# Reshaping a minibinder against a bacterial glyoxalase

A proline sits in the middle of a surface loop on a glyoxalase from Actinomycetota, directly after another proline. Its rigid, nonpolar ring lies at the center of the site that an 87-residue helical minibinder is modelled to cover. Every structure and binding outcome here is computed, and none is measured.

The target, possibly one domain of the enzyme: MAVWNHLGQCVSDLDRSRRFYESVFGFVVEREIYPPDIPSDRLLGLKAPLGMTACYLRLDSLVLELLHFSEVDLSKSKTRVMNETGLTHLSLSVEDLSDTCARVEEFGGQVIKETDISVGIFVRDPDGQLIELLSTSNTNR

The starting binder: MSVKEKIKLDGEELAEEIAKMVEELGDPELKELGEEFVEFVKNVKKFSLDEREKKLLYFNQEINQFGSTKEMGELFTAMFKLIRDNQ

Structure prediction before any mutation:
């Protein structure tokens, strides 16, 4: 029986991404750790030195691990689209879509205006990670 | 002593520095943990490579429960290298 632990996300700028998730969505920093490069290199399929930092953010039951590697050239992914195989997006319910979209842009994300269907819209975090925003205006309790 | 100087220490000396840093956190359980760590390193050749890695992961995990720092991560990286290279 598996127990939910976390989702991991590699980021190019840890402070920027932490501020984005904290300020836009209310994630709370749970802890920040600095795992040894060895055997982390073997675990992750990378080659030391890594310079690894892991910052754990929590929102409700979701733990998001922001991973940063100061000693590794980032493997920059192409802009993901929804019909590519694999995990595509996070989905977050927010009280006010308009206010949240404004904060997304304020903290380094991008709003994809073409995806606005009034009850939902897609945005990207500072590294391009897709995030679906859904309105909770009728369920704000 | 700087992190760059500490990572050049031999295994026993490095373990003593890690134990000192751990004791400075002020938790009585950490003092004993540091002493156990030093004893493990002094006797490291009595353990197989797999056992050495498991024990080193255990000590790193226990210490991180009291707070993780970049310095400690770098020191444990150096310790893993020494253990793997059979220092």
């Amino acid at each position: 029986m598996a127990v939910w632990n976390h989702l991991g996300q590699c980021v190019s700028d840890l402070d920027r991404s932490r501020r984005f998730y904290e300020s836009v969505f209310g994630f709370v920093v749970e802890r920040e750790i600095y795992p040894p490069d060895i055997p982390s290199d073997r675990l992750l399929g990378l080659k030391a030195p890594l310079g690894m930092t892991a910052c754990y953010l929590r929102l409700d039951s979701l733990v998001l691990e922001l991973l940063h590697f100061s000693e590794v050239d980032l493997s920059k992914s192409k802009t993901r689209v929804m019909n590519e195989t694999g995990l595509t997006h996070l989905s977050l319910s927010v009280e006010d879509l308009s206010d949240t979209c404004a904060r997304v842009e304020e903290f380094g994300g991008q709003v994809i205006k073409e995806t606005d269907i009034s009850v939902g819209i897609f945005v990207r975090d500072p590294d391009g990670q897709l995030i679906e925003l859904l309105s909770t205006s009728n369920t704000n309790r | 002593m700087s992190v760059k100087e500490k990572i050049k220490l031999d295994g026993e000396e490095l373990a003593e520095e890690i134990a000192k840093m751990v004791e400075e956190l002020g938790d009585p359980e950490l003092k004993e943990l540091g002493e156990e760590f030093v004893e493990f390193v002094k006797n490291v050749k009595k353990f197989s490579l797999d056992e050495r890695e498991k024990k080193l992961l255990y000590f790193n995990q226990e210490i991180n429960q009291f707070g993780s720092t970049k310095e400690m991560g770098e020191l444990f990286t150096a310790m893993f290298k020494l253990i793997r290279d059979n220092q």

That proline is target P36. The site runs from a strand (R31 to I33) through the loop (Y34 to P39) into a helix (D41 and R42). The binder faces it with helices 3 and 4 and the loop between them. Each step mutates the parent sequence, meaning the best design so far.

1. In which direction does S68T/K81M push predicted binding? Binder S68, in the connecting loop, rests against target I33 and hydrogen-bonds to the backbone of target Y34, while K81 on helix 4 lies against target I38. The push is downward, and the parent sequence stays. The variant cannot be placed reliably on the target, and either mutation could be responsible.

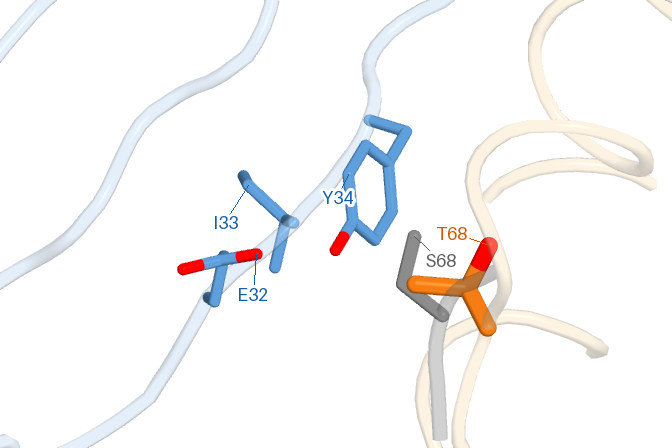
S68T near target E32, I33 and Y34, with the old side chain gray, the new one orange and the target's residues blue. Each close-up shows one of several predicted models, with close polar atoms joined by dashes; the text counts only contacts that most of the models share.

2. Does the E23K/S68T variant hold the target more tightly? The same serine beside target I33 and Y34 changes, now along with E23, which sits on helix 1 without lasting target contact. By prediction, yes, and this becomes the parent sequence. The backbone of binder T68 hydrogen-bonds to that of target E32, and binder N64 settles against target I33. A better fit along the strand may explain the gain, and K81M now looks the likelier problem in step 1.

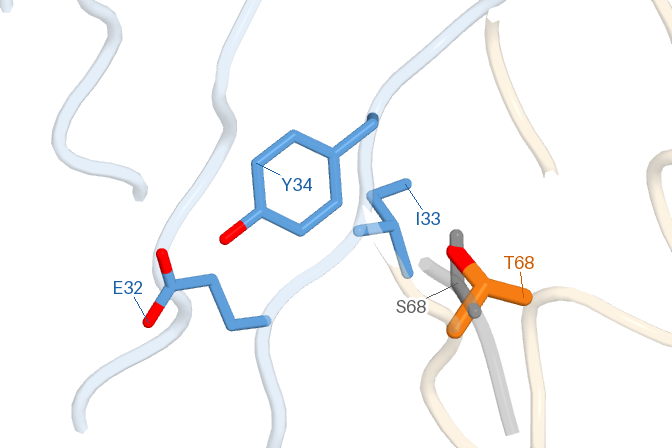
S68T beside target E32, I33 and Y34.

3. Is the F76H/F80M variant going to bind worse? Both phenylalanines project from helix 4 onto target P36, and F80 also covers target I38 and P39. Yes, far worse in the model, so both are retained. No dependable arrangement emerges. Aromatic faces suit proline rings, and a more polar histidine together with a flexible methionine probably makes a poorer cover.

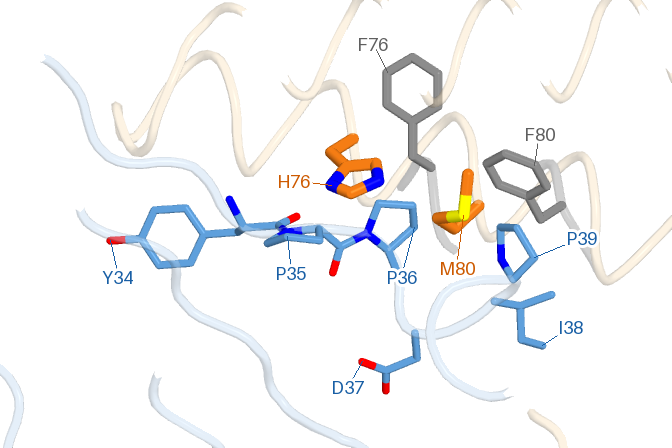
F76H and F80M laid onto the earlier design's pose, alongside target Y34 through P39.

4. Is D50S/R52I/N64E bad news for binding? All are on helix 3, where D50 and R52 have no regular target partner, while N64 makes a backbone hydrogen bond to target R31 and touches target I33. Yes, the prediction is very bad news, and the variant is dropped. Its position on the target is too uncertain for contacts to explain the loss or single out a mutation.

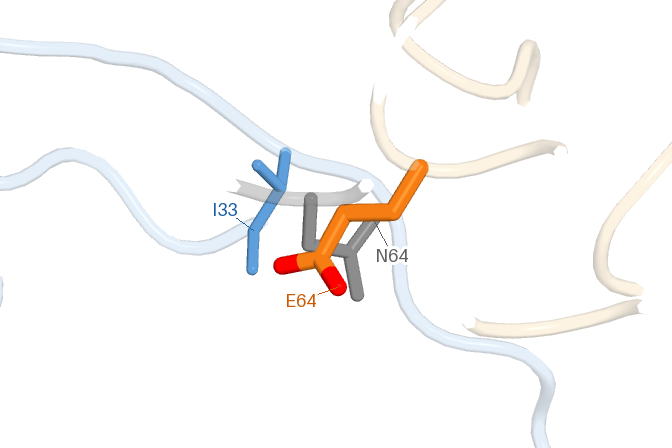
N64E next to target I33.

5. Which way does I18L/G26D/A78E move binding? These positions lie in helix 1, a loop and helix 4 respectively, and none consistently touches the target. Predicted binding moves sharply upward, and all three mutations carry forward. The new residues also stay off the target, but binder R84 gains a salt bridge to target D41 as binder E53 loses its bridge to target R42. The effect seems indirect, perhaps arising from helix packing or overall charge.

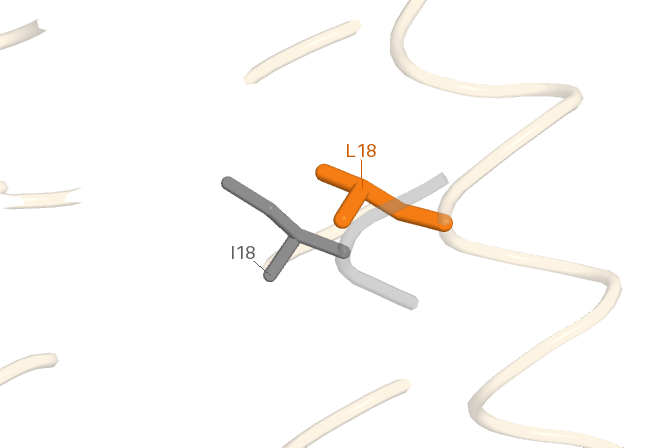
I18L, with the old binder laid onto the new pose and no target residue near enough to draw.

6. Does L57Y/G67N give a tighter hold? L57 on helix 3 lies against target P39, and the loop residue G67 grazes target R31, E32 and I33. Seemingly not: the modelled grip loosens greatly, and the parent sequence stands. There is no trustworthy complex to inspect. Tyrosine may be too bulky beside the proline, or the binder's loop may need the backbone freedom of glycine.

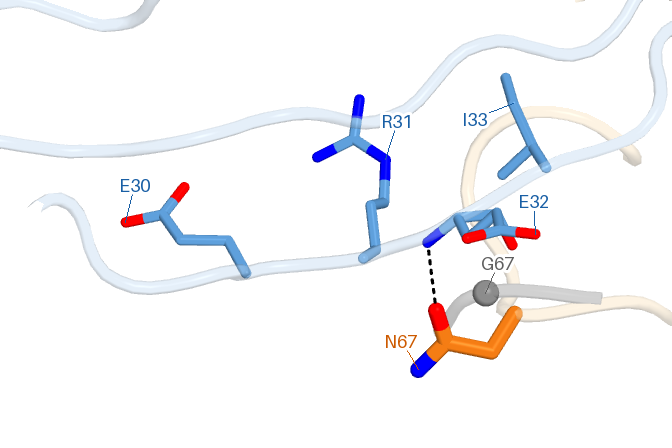
G67N beside target E30, R31, E32 and I33.

7. Will D26G/E36K/E74K bind worse? These binder residues, in a loop, helix 2 and helix 4, make no sustained target contact. Yes, predicted binding is much worse, and the variant is discarded. The replacements stay off the target too, yet binder T68 loses hydrogen bonds to the backbone of target E32 and Y34. Binder N60 slides from target P36 to P39, binder N64 meets target P35, and binder E53 regains its bridge to target R42. Removing acidic residues and adding lysines may shift how the binder sits.

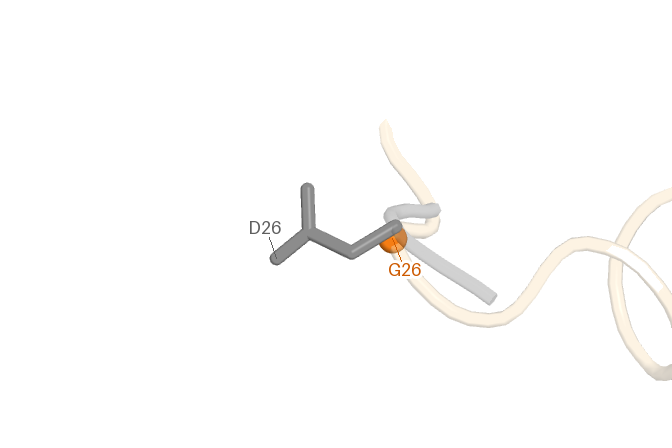
D26G, with the old binder laid onto the new pose and no target residue within drawing range.

8. Does Q65L/K70E spell trouble for binding? Q65 on helix 3 only brushes target R31, while K70 on helix 4 lies against target Y34. Yes, serious trouble is predicted, and neither mutation is kept. The model settles on no clear placement. Lysine offers an aromatic ring a long hydrocarbon stem and a positive charge, so glutamate may suit it poorly, though Q65L could also contribute.

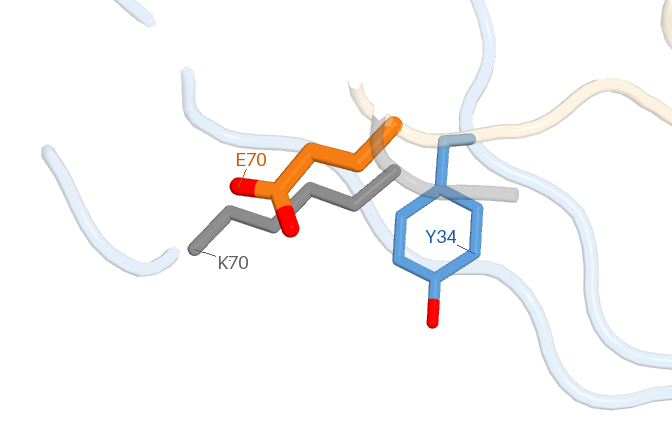
K70E next to target Y34.

9. Where does N64R/Q65I send binding? On helix 3, N64 touches target I33 and makes its backbone hydrogen bond to target R31, which binder Q65 skims. The prediction falls steeply, leaving the parent sequence in place. The bound geometry is uncertain, but an arginine near target R31 could bring charge repulsion, and the branched isoleucine may fit this part of the helix less well.

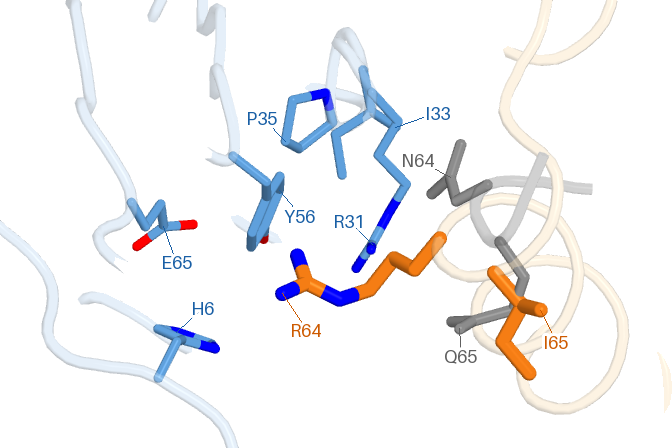
N64R and Q65I laid onto the earlier design's pose, with target residues including R31, I33 and P35.

10. Does the E24K/F76M variant grip more firmly? E24 on helix 1 has no stable target contact, whereas F76 on helix 4 sits against target P36. Seemingly not: its predicted grip loosens, and it is set aside. Binder M76 still reaches the proline, but without a flat aromatic face. That reading agrees with step 3, although the charge reversal in E24K may matter too.

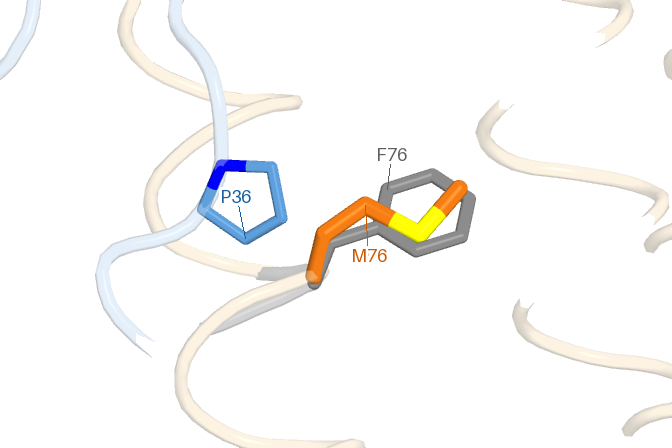
F76M against target P36.

11. Is Q65K/G73S/F76L going to weaken binding? Binder Q65 lightly touches target R31; on helix 4, G73 just reaches target Y34 and P36, and F76 covers that proline. Yes, greatly, according to the model, so the parent sequence is unchanged. Binder K65 leaves the target, L76 keeps the proline contact, and S73 presses on target Y34 while hydrogen-bonding to the backbone of Y34 and P35. Binder E53, N60 and N64 pick up target R42, P39 and P35 respectively. However, the backbone hydrogen bonds to target R31 and E32 disappear, as does binder T77's contact with target P36. The new contacts may come at the cost of alignment along the strand.

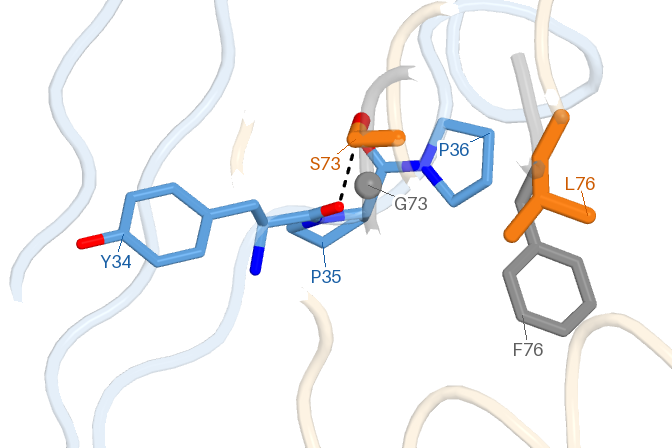
G73S and F76L beside target Y34, P35 and P36.

12. Is L25K/N64E bad news for the binder? L25 on helix 1 has no persistent target contact, and N64 on helix 3 meets target R31 and I33. No, it is very good news for predicted binding, and both mutations join the parent sequence. Binder K25 stays off the target, while E64 keeps the backbone hydrogen bond and the isoleucine contact. Those unchanged contacts do not explain the gain, though glutamate may complement the charge of target R31. N64E also appears in the losing step 4, so its companions or the background sequence evidently matter.

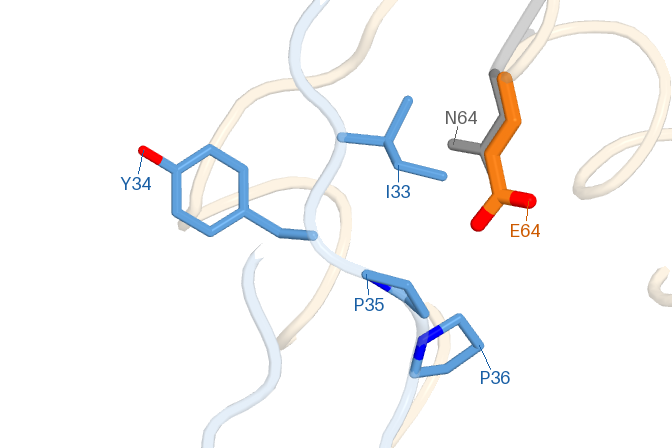
N64E alongside target I33, Y34, P35 and P36.

13. In which direction does T69W/K70M push binding? Binder T69, in the connecting loop, grazes target Y34, and binder K70 rests against it. Far downward, the model says, and the pair is rejected. No convincing docked arrangement appears. Tryptophan could crowd the tyrosine, or methionine could lack a useful charge that lysine supplies.

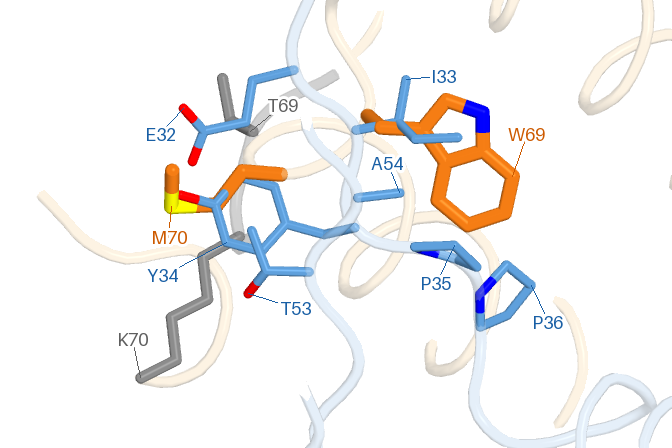
T69W and K70M laid onto the earlier design's pose, with target residues including E32 through P36.

14. Does E64W/T68Y/K70V cling more tightly? Binder E64 meets target R31 and I33, T68 hydrogen-bonds to the backbone of target E32 and Y34, and K70 leans on that tyrosine. Seemingly not: the computed grip is far looser, and nothing carries forward. With the placement unresolved, one plausible reading is that the large aromatic side chains obstruct the close approach that backbone hydrogen bonds require. Valine also lacks lysine's reach.

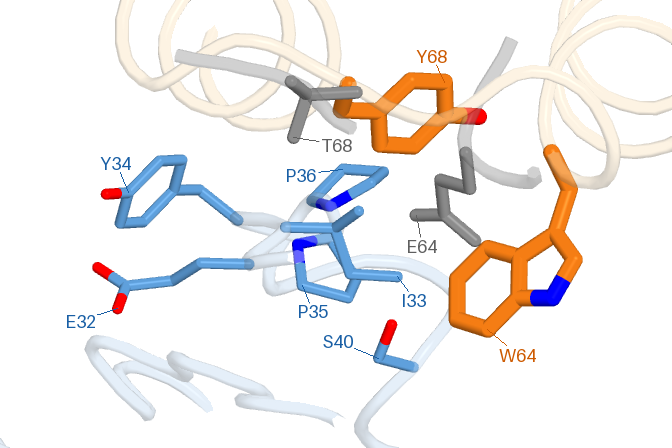
E64W and T68Y near target E32 through P36 and S40.

15. Will the K70Y/F80A variant bind worse? On helix 4, K70 contacts target Y34, and F80 spans target P36, I38 and P39. Yes, it is predicted to be far worse, and the parent sequence remains. Binder Y70 still meets the tyrosine, but A80 reaches only target I38, and binder T77 loses target P36. Binder D50 and E53 now engage target R42, and binder L56 touches target P39. These additions apparently cannot replace the broad cover of phenylalanine, although K70Y may share the blame.

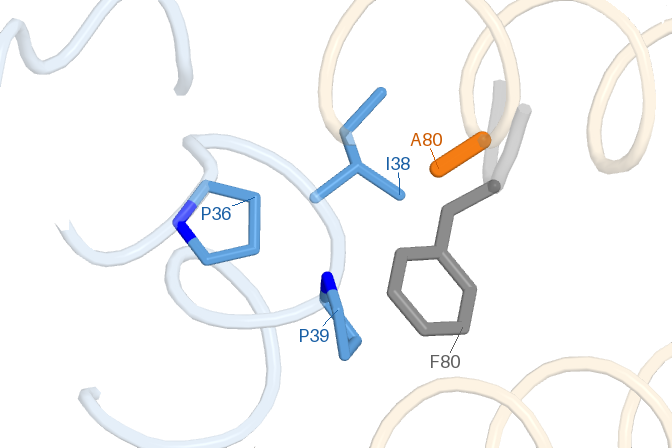
F80A facing target P36, I38 and P39.

16. Is N60Q/R84K unwelcome news for binding? N60 on helix 3 touches target P36. R84 on helix 4 lies along target I38 and forms a salt bridge with target D41, near the like charge of target R42. Yes, predicted binding falls, and the variant is not kept. Binder Q60 preserves the proline contact, but K84 only skims the isoleucine and aspartate. Arginine's longer reach and broader charged tip probably serve this spot better.

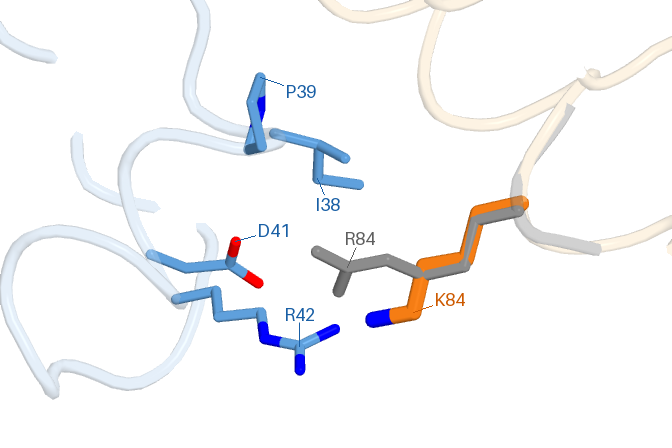
R84K near target I38, P39, D41 and R42.

The best design comes from step 12 and carries I18L/E23K/L25K/G26D/N64E/S68T/A78E. It is predicted to bind far better than the start, with a confidently modelled interface.

Its sequence: MSVKEKIKLDGEELAEELAKMVKEKDDPELKELGEEFVEFVKNVKKFSLDEREKKLLYFNQEIEQFGTTKEMGELFTEMFKLIRDNQ

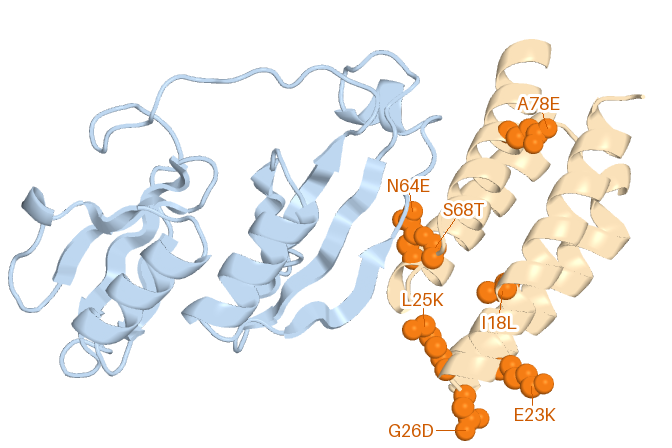
The whole final complex, with the target pale blue, the binder pale orange and the side chains that differ from the start as orange spheres.

So what does this target want? The predictions favor a nonpolar cover over its proline-rich loop: aromatic F76 and F80 from the binder over target P36, with F80 extending to target I38 and P39, and leucine at binder position 57 against P39. Binder N60 and T77 flank target P36, with T77 also hydrogen-bonding to the backbone of target D37.

Along the strand, they favor binder E64 beside target R31 and I33, and a compact loop whose T68 bonds to the backbone of target E32 and Y34. Long, positive binder side chains complete the interface: K70 on target Y34, K81 on target I38, and R84 bridging to target D41.

Since every step combines mutations, these individual roles remain inferences. Still, the predictions discourage replacing the phenylalanines or those positive residues, adding bulk around the connecting loop, and trading the strand's hydrogen bonds for a salt bridge to target R42. Positions outside the interface deserve equal care, because changes there can move predicted binding a long way in either direction.